User: The target is a GroES molecular chaperone from unclassified Caudoviricetes, possibly one domain of it.

Target sequence: MSFKPVNTFVIVKRREEDAKSQGGIIISGSVDKNIFTVVAKNDLVSFVEPGDTVIINIREAAEIDDVHFAVDAKHIFTKVAK

Starting 78-residue minibinder: SPEEEYSPEALRRAAREAAEMVKNAKSAADLDKVQERLQRAFDNFARAIEEGRGDKKELDEILDRLQDIWDELQEKQQ

Here is the predicted structure of the unmutated complex.
């Protein structure tokens, strides 16, 4: 499914839940529920790109399905270097 | 630097400072300063995650605190 977010919303997805395969770059557990991968954005949001890992305010994210969430760009706190 | 800004102790200090700043903010300029300080705190939090600094419980607590402060900032900017 191709997402076409409007306004300043960004589509993000849950990361794979396999801490062993990530080599320890991301701390497993509660913090992981705030860490997402960017899937889609439009040209109004310039500071992230698809594939970026971000920390978001999960309290403000809207669930689309089991793995995808929409979040306004102002609720993306920062990027995590991969 | 000898005092790394992304140690758990430094992150807690940054959260306490940001909490006081948002509580005491009286102007749009004050709120801009809070937002800048919070952005730096979140950037340093990301570095802590990248470097494996702190345990899961510490980082969860700090993140919850930073989110609370961010929410208060957003309310005051409305």
């Amino acid at each position: 499914m191709s997402f076409k977010p409007v306004n300043t919303f960004v589509i993000v997805k849950r990361r794979e839940e396999d801490a062993k395969s990530q080599g320890g770059i991301i701390i497993s557990g509660s913090v992981d529920k705030n860490i997402f991968t960017v899937v889609a954005k439009n040209d109004l949001v310039s500071f992230v790109e698809p594939g970026d890992t971000v920390i978001i305010n999960i309290r403000e994210a809207a669930e689309i399905d089991d793995v995808h969430f929409a979040v306004d760009a102002k609720h993306i706190f920062t990027k995590v270097a991969k | 630097s000898p005092e790394e800004e992304y140690s758990p102790e430094a992150l807690r200090r940054a959260a306490r400072e940001a909490a006081e700043m948002v509580k005491n903010a009286k102007s749009a300029a004050d709120l801009d300063k809070v937002q800048e300080r919070l952005q730096r705190a979140f950037d340093n939090f990301a570095r802590a995650i990248e470097e494996g600094r702190g345990d899961k419980k510490e980082l969860d607590e700090i993140l919850d605190r930073l989110q609370d402060i961010w929410d208060e900032l957003q309310e005051k900017q409305q």

Where does the binder sit?

Advisor: Its helices 3 and 4 cover target residues S28 to V31, N34, I55 to E60, and F77 to A81. All structures and outcomes here are model predictions, not experimental findings.

User: Binder L63, in helix 4, rests against target N34. Does L63R make binding less effective?

Advisor: Yes, predicted binding is weaker, and the start remains the reference. No reliable pose emerges; a long, charged side chain may fit poorly here.

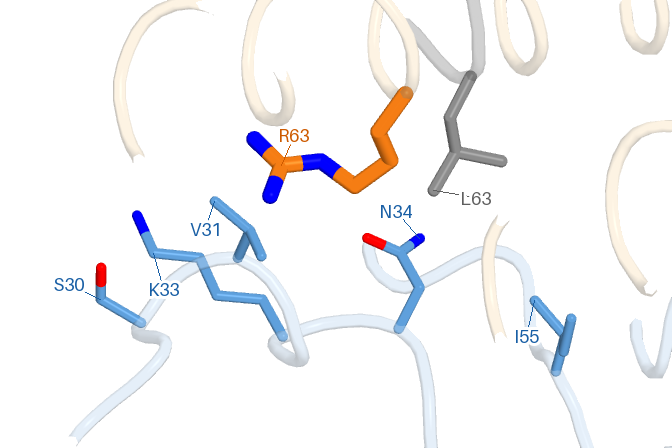
L63R near target V31 and N34, with the old side chain gray, the new orange and target residues blue. Throughout, dashed lines are the polar contacts of just the one model drawn; the description keeps to bonds found in a majority of the models.

User: Binder A46, in helix 3, grazes target I55 and T78 to V80; the binder's terminal Q78 has no steady contact. Does A46F/Q78Y attach better?

Advisor: No, it is predicted to attach far less well, with no dependable placement. Phenylalanine may crowd the target, though neither change is isolated.

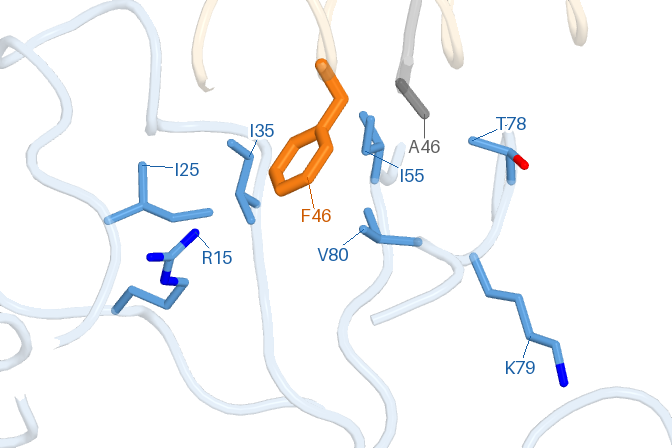
A46F near target I55, T78 and V80.

User: Binder Q67, in helix 4, hydrogen-bonds to target N34 and touches R59 and F77. Does Q67M enhance affinity?

Advisor: Yes, predicted affinity is greatly enhanced, making this the reference. Methionine lies against the same residues, while binder D60 gains contact with target G29 and binder D64 hydrogen-bonds to target S30. A flexible, nonpolar chain probably suits the F77 ring and R59's hydrocarbon stem better than an amide.

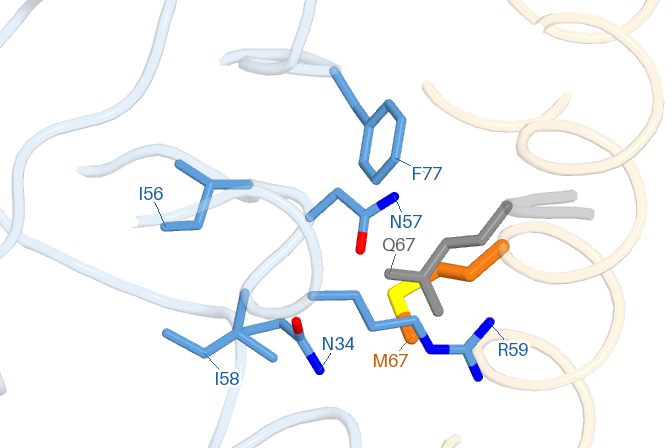
Q67M among target N34, R59 and F77.

User: Binder I49 brushes target V31, I35, I55 and V80; binder D60 touches target G29 and hydrogen-bonds to the S30 and V31 backbone. Is I49V/D60N likely to reinforce the interaction?

Advisor: No, it is expected to undermine it badly. V49 brushes only V31 and I35. N60 bonds to S30 but no longer V31, and binder L63 loses V31 while binder D64 loses its S30 bond. A looser hold on this stretch may explain it, through either change.

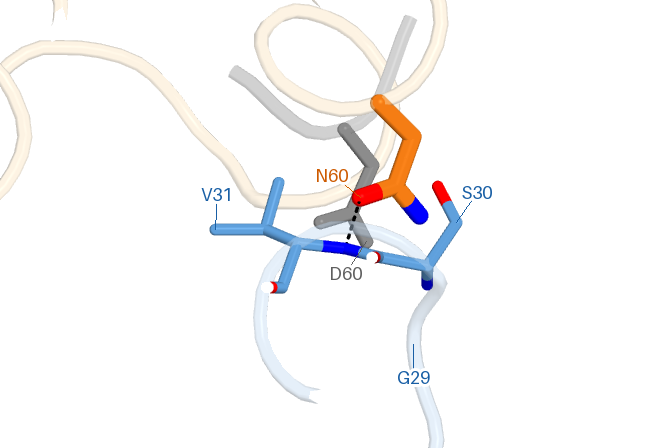
D60N beside target G29, S30 and V31.

User: Binder F45 contacts target V31 and I55, binder R47 bonds to target K79's backbone, and binder L63 meets target S30, V31 and N34. Does F45L/R47Y/L63V make binding less effective?

Advisor: Yes, far less effective in the prediction, with no trustworthy pose. Shrinking the hydrophobic residues may leave gaps, and tyrosine may not replace arginine's bond.

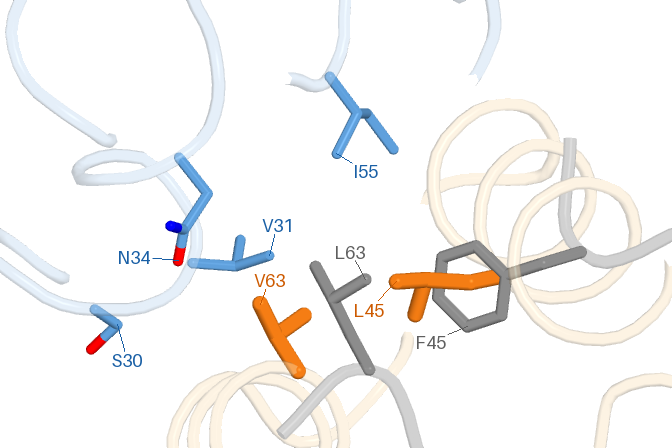
L63V and F45L near target V31, N34 and I55.

User: Binder F42, in helix 3, lies against target F77 and T78, and binder M67 against target N34, R59 and F77. Does F42L/M67Q attach better?

Advisor: No, modelled attachment is much poorer. L42 loses T78; Q67 regains its N34 bond, but binder D64 loses its bond to target S30. Undoing the helpful methionine probably contributes, leaving leucine's share unclear.

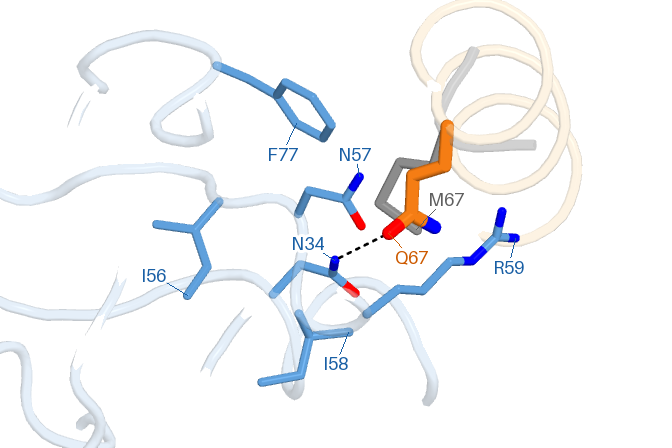
M67Q among target N34, R59 and F77.

User: Binder A46 skims target I55 and T78 to V80; binder Q74, in helix 4, skims target K74 and H75. Does A46I/Q74M enhance affinity?

Advisor: No, computed affinity is sharply diminished and the pose is uncertain. Crowding at binder position 46 is again plausible, though this round cannot separate the changes.

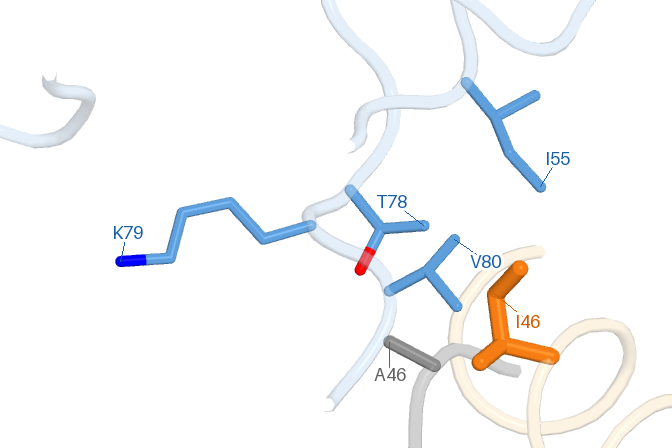
A46I near target I55, T78 and V80.

User: Binder F42, M67 and W70 all touch target F77. Is F42Q/M67Y/W70S likely to reinforce the interaction?

Advisor: No, it is predicted to undermine it severely, leaving no reliable placement. Together the changes probably disrupt the nonpolar surface around F77.

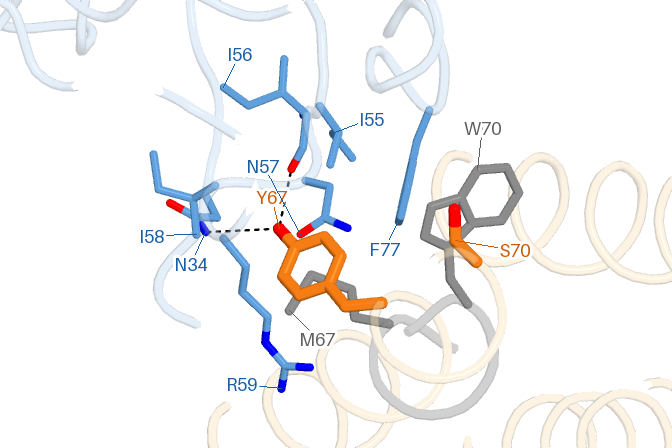
M67Y and W70S near target N57, R59 and F77.

User: Binder loop residue D55 has no steady contact, binder D64 hydrogen-bonds to target S30, and binder W70 leans on target F77. Does D55T/D64E/W70S make binding less effective?

Advisor: No, predicted binding is more effective, and all three changes enter the reference. T55 still lacks a steady partner, E64 keeps the S30 bond and adds packing there, and S70 still touches F77. Glutamate's reach may help and tryptophan's bulk seems dispensable, but no change earns individual credit.

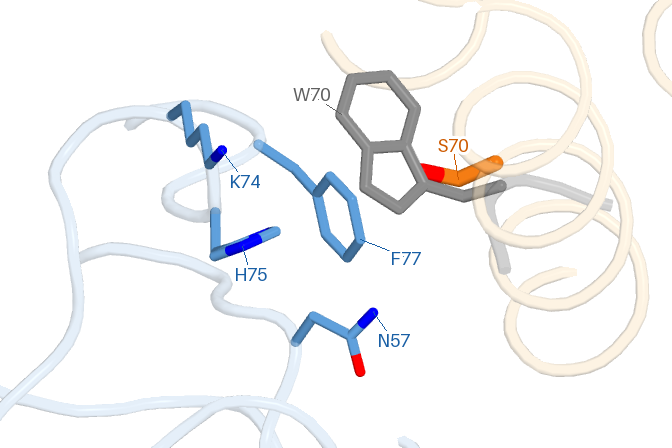
W70S near target H75 and F77.

User: Binder E50, in helix 3, rests on target V80 and A81 and bonds to A81's backbone. Does E50V attach better?

Advisor: No, it is expected to attach less well. Valine only grazes those residues, probably because it is shorter, and its side chain cannot hydrogen-bond.

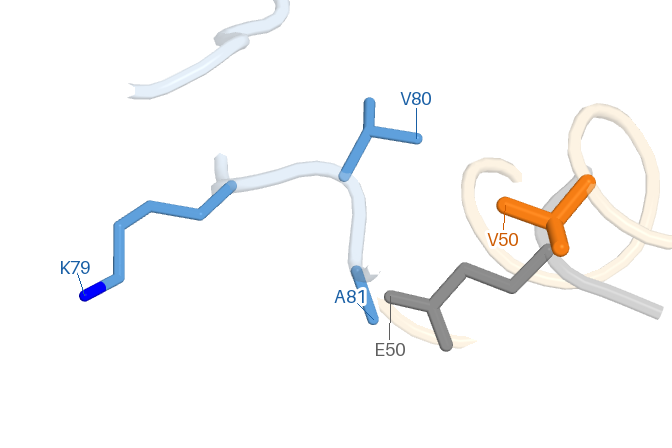
E50V beside target V80 and A81.

User: Binder F42 contacts target F77 and T78, while binder Q74 brushes target E60 and H75. Does F42W/Q74M enhance affinity?

Advisor: Yes, predicted affinity is enhanced, and this becomes the reference. W42 keeps F77 and T78, M74 settles against target K74 and H75, and binder I49 gains target I27. Broader nonpolar contact is the likely reason, from either change or both.

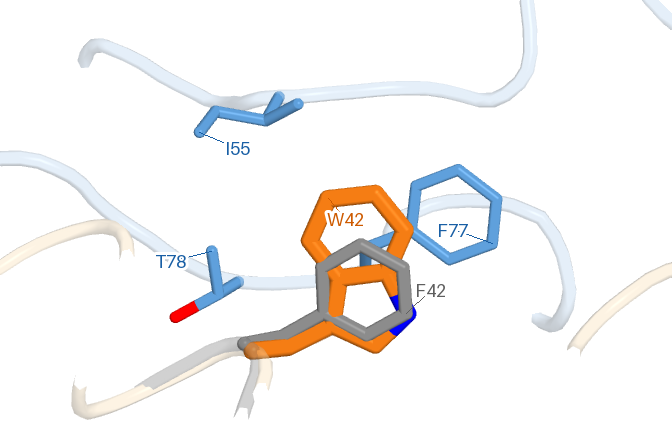
F42W near target I55, F77 and T78.

User: Binder E50 holds target V80 and A81, and binder S70 touches target F77. Is E50I/S70E likely to reinforce the interaction?

Advisor: No, the modelled interaction is heavily undermined. Both positions keep their packing and binder A46 gains target V80, but the A81 hydrogen bond disappears. Binder R47 also loses its bond to target K79, and binder I49 leaves target I27. Lost backbone bonds or a charge beside F77 could be responsible.

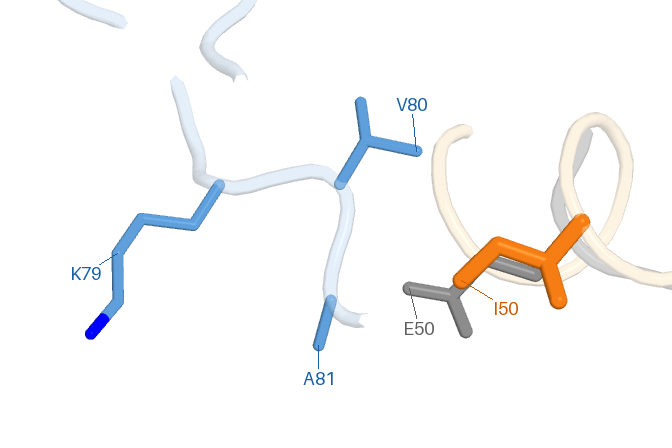
E50I beside target K79, V80 and A81.

User: Binder F45 sits against target I55. Binder D71 hydrogen-bonds to target N57 and forms a salt bridge with R59, near the target's like-charged E60. Does F45D/D71F make binding less effective?

Advisor: Yes, predicted binding is far weaker, with no dependable pose. Putting a charge against I55 and removing the salt bridge could each be costly.

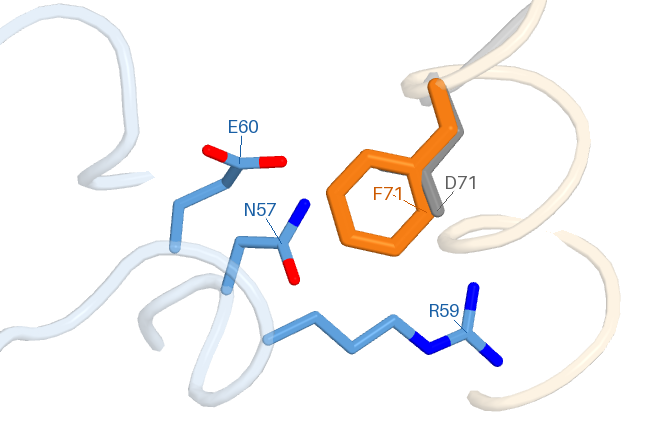
D71F, overlaid on the earlier design's pose, near target N57, R59 and E60.

User: Binder D60 contacts target G29 and S30 and bonds to the S30 and V31 backbone. Does D60E attach better?

Advisor: No, predicted attachment is about as before, so the reference stays. The glutamate rests on V31 without those bonds, and binder L63 loses target S30. The contacts do not explain why this costs so little.

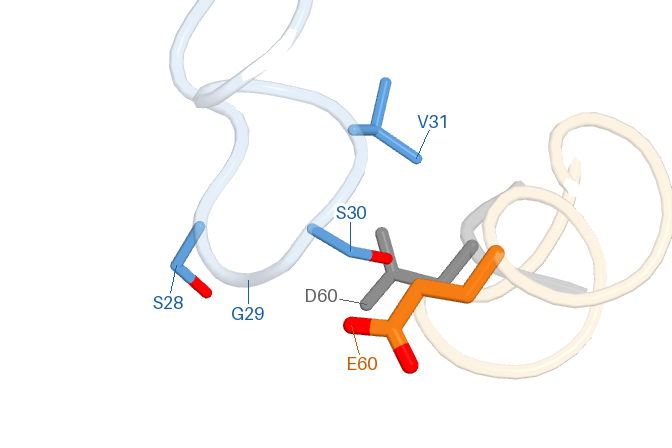
D60E beside target G29, S30 and V31.

User: Binder D43 hydrogen-bonds to target T78, binder A46 grazes target T78 to V80, and binder E64 now only brushes target S30 and R59. Does D43T/A46V/E64Q enhance affinity?

Advisor: No, computed affinity is greatly diminished, and the placement is unresolved. Disturbing the T78 bond or enlarging A46 may contribute.

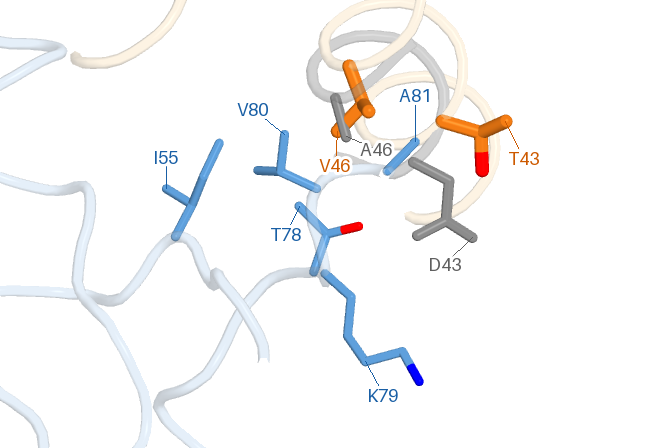
A46V and D43T near target T78, K79 and V80.

User: Binder A46 lightly meets target T78 to V80, and binder D60 holds the target's S30 and V31 backbone. Is A46V/D60E likely to reinforce the interaction?

Advisor: No, it is expected to undermine it greatly. V46 presses on T78, binder E60 bonds to S30, and binder K56 gains target G29. However, binder Q39 and R47 lose their backbone bonds to target F77 and K79, and binder E50 loses packing against target A81. Since D60E alone is roughly neutral, valine is the likelier cause, perhaps wedging helix 3 off the target strand.

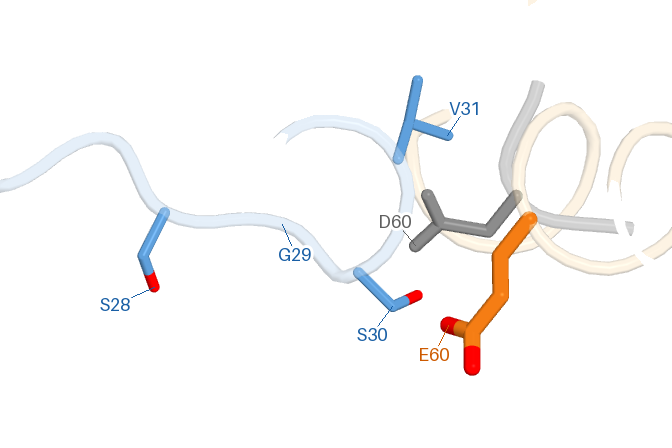
D60E near target S28, G29 and S30.

User: Which design is best overall?

Advisor: The one carrying F42W/D55T/D64E/Q67M/W70S/Q74M, predicted to bind far better than the start, with a confidently modelled interface.

Final sequence: SPEEEYSPEALRRAAREAAEMVKNAKSAADLDKVQERLQRAWDNFARAIEEGRGTKKELDEILERLMDISDELMEKQQ

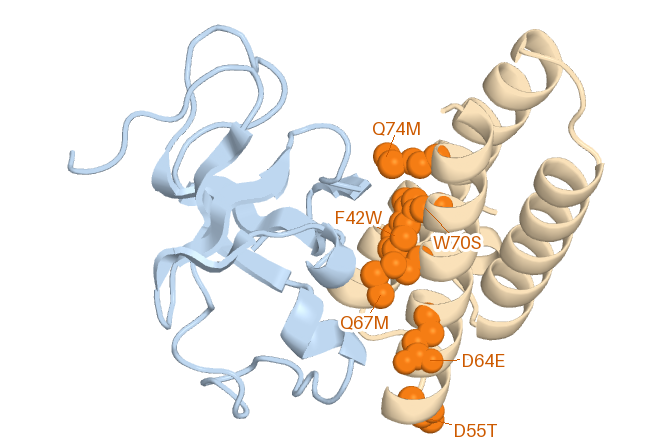
The final complex, with the target pale blue, the binder pale orange and side chains changed from the start as orange spheres.

User: What does this target want from a binder?

Advisor: The predictions favor nonpolar packing around target F77 and I55. Binder M67 has the clearest support, alongside aromatics at 42 and 45. W42 and M74 help as a pair, serine suffices at 70, and L63 covers target V31 and N34.

Around this core they favor polar anchors: binder Q39, D43, R47 and E50 along target F77 to A81, an acidic residue at binder 60 beside target S30 and V31, and binder D68 and D71 facing target R59.

They favor keeping binder A46 small, since every variant enlarging it fares far worse, though always with other changes. They disfavor arginine at 63, glutamine at 67, and trading E50's hydrogen bond for a branched hydrophobic side chain.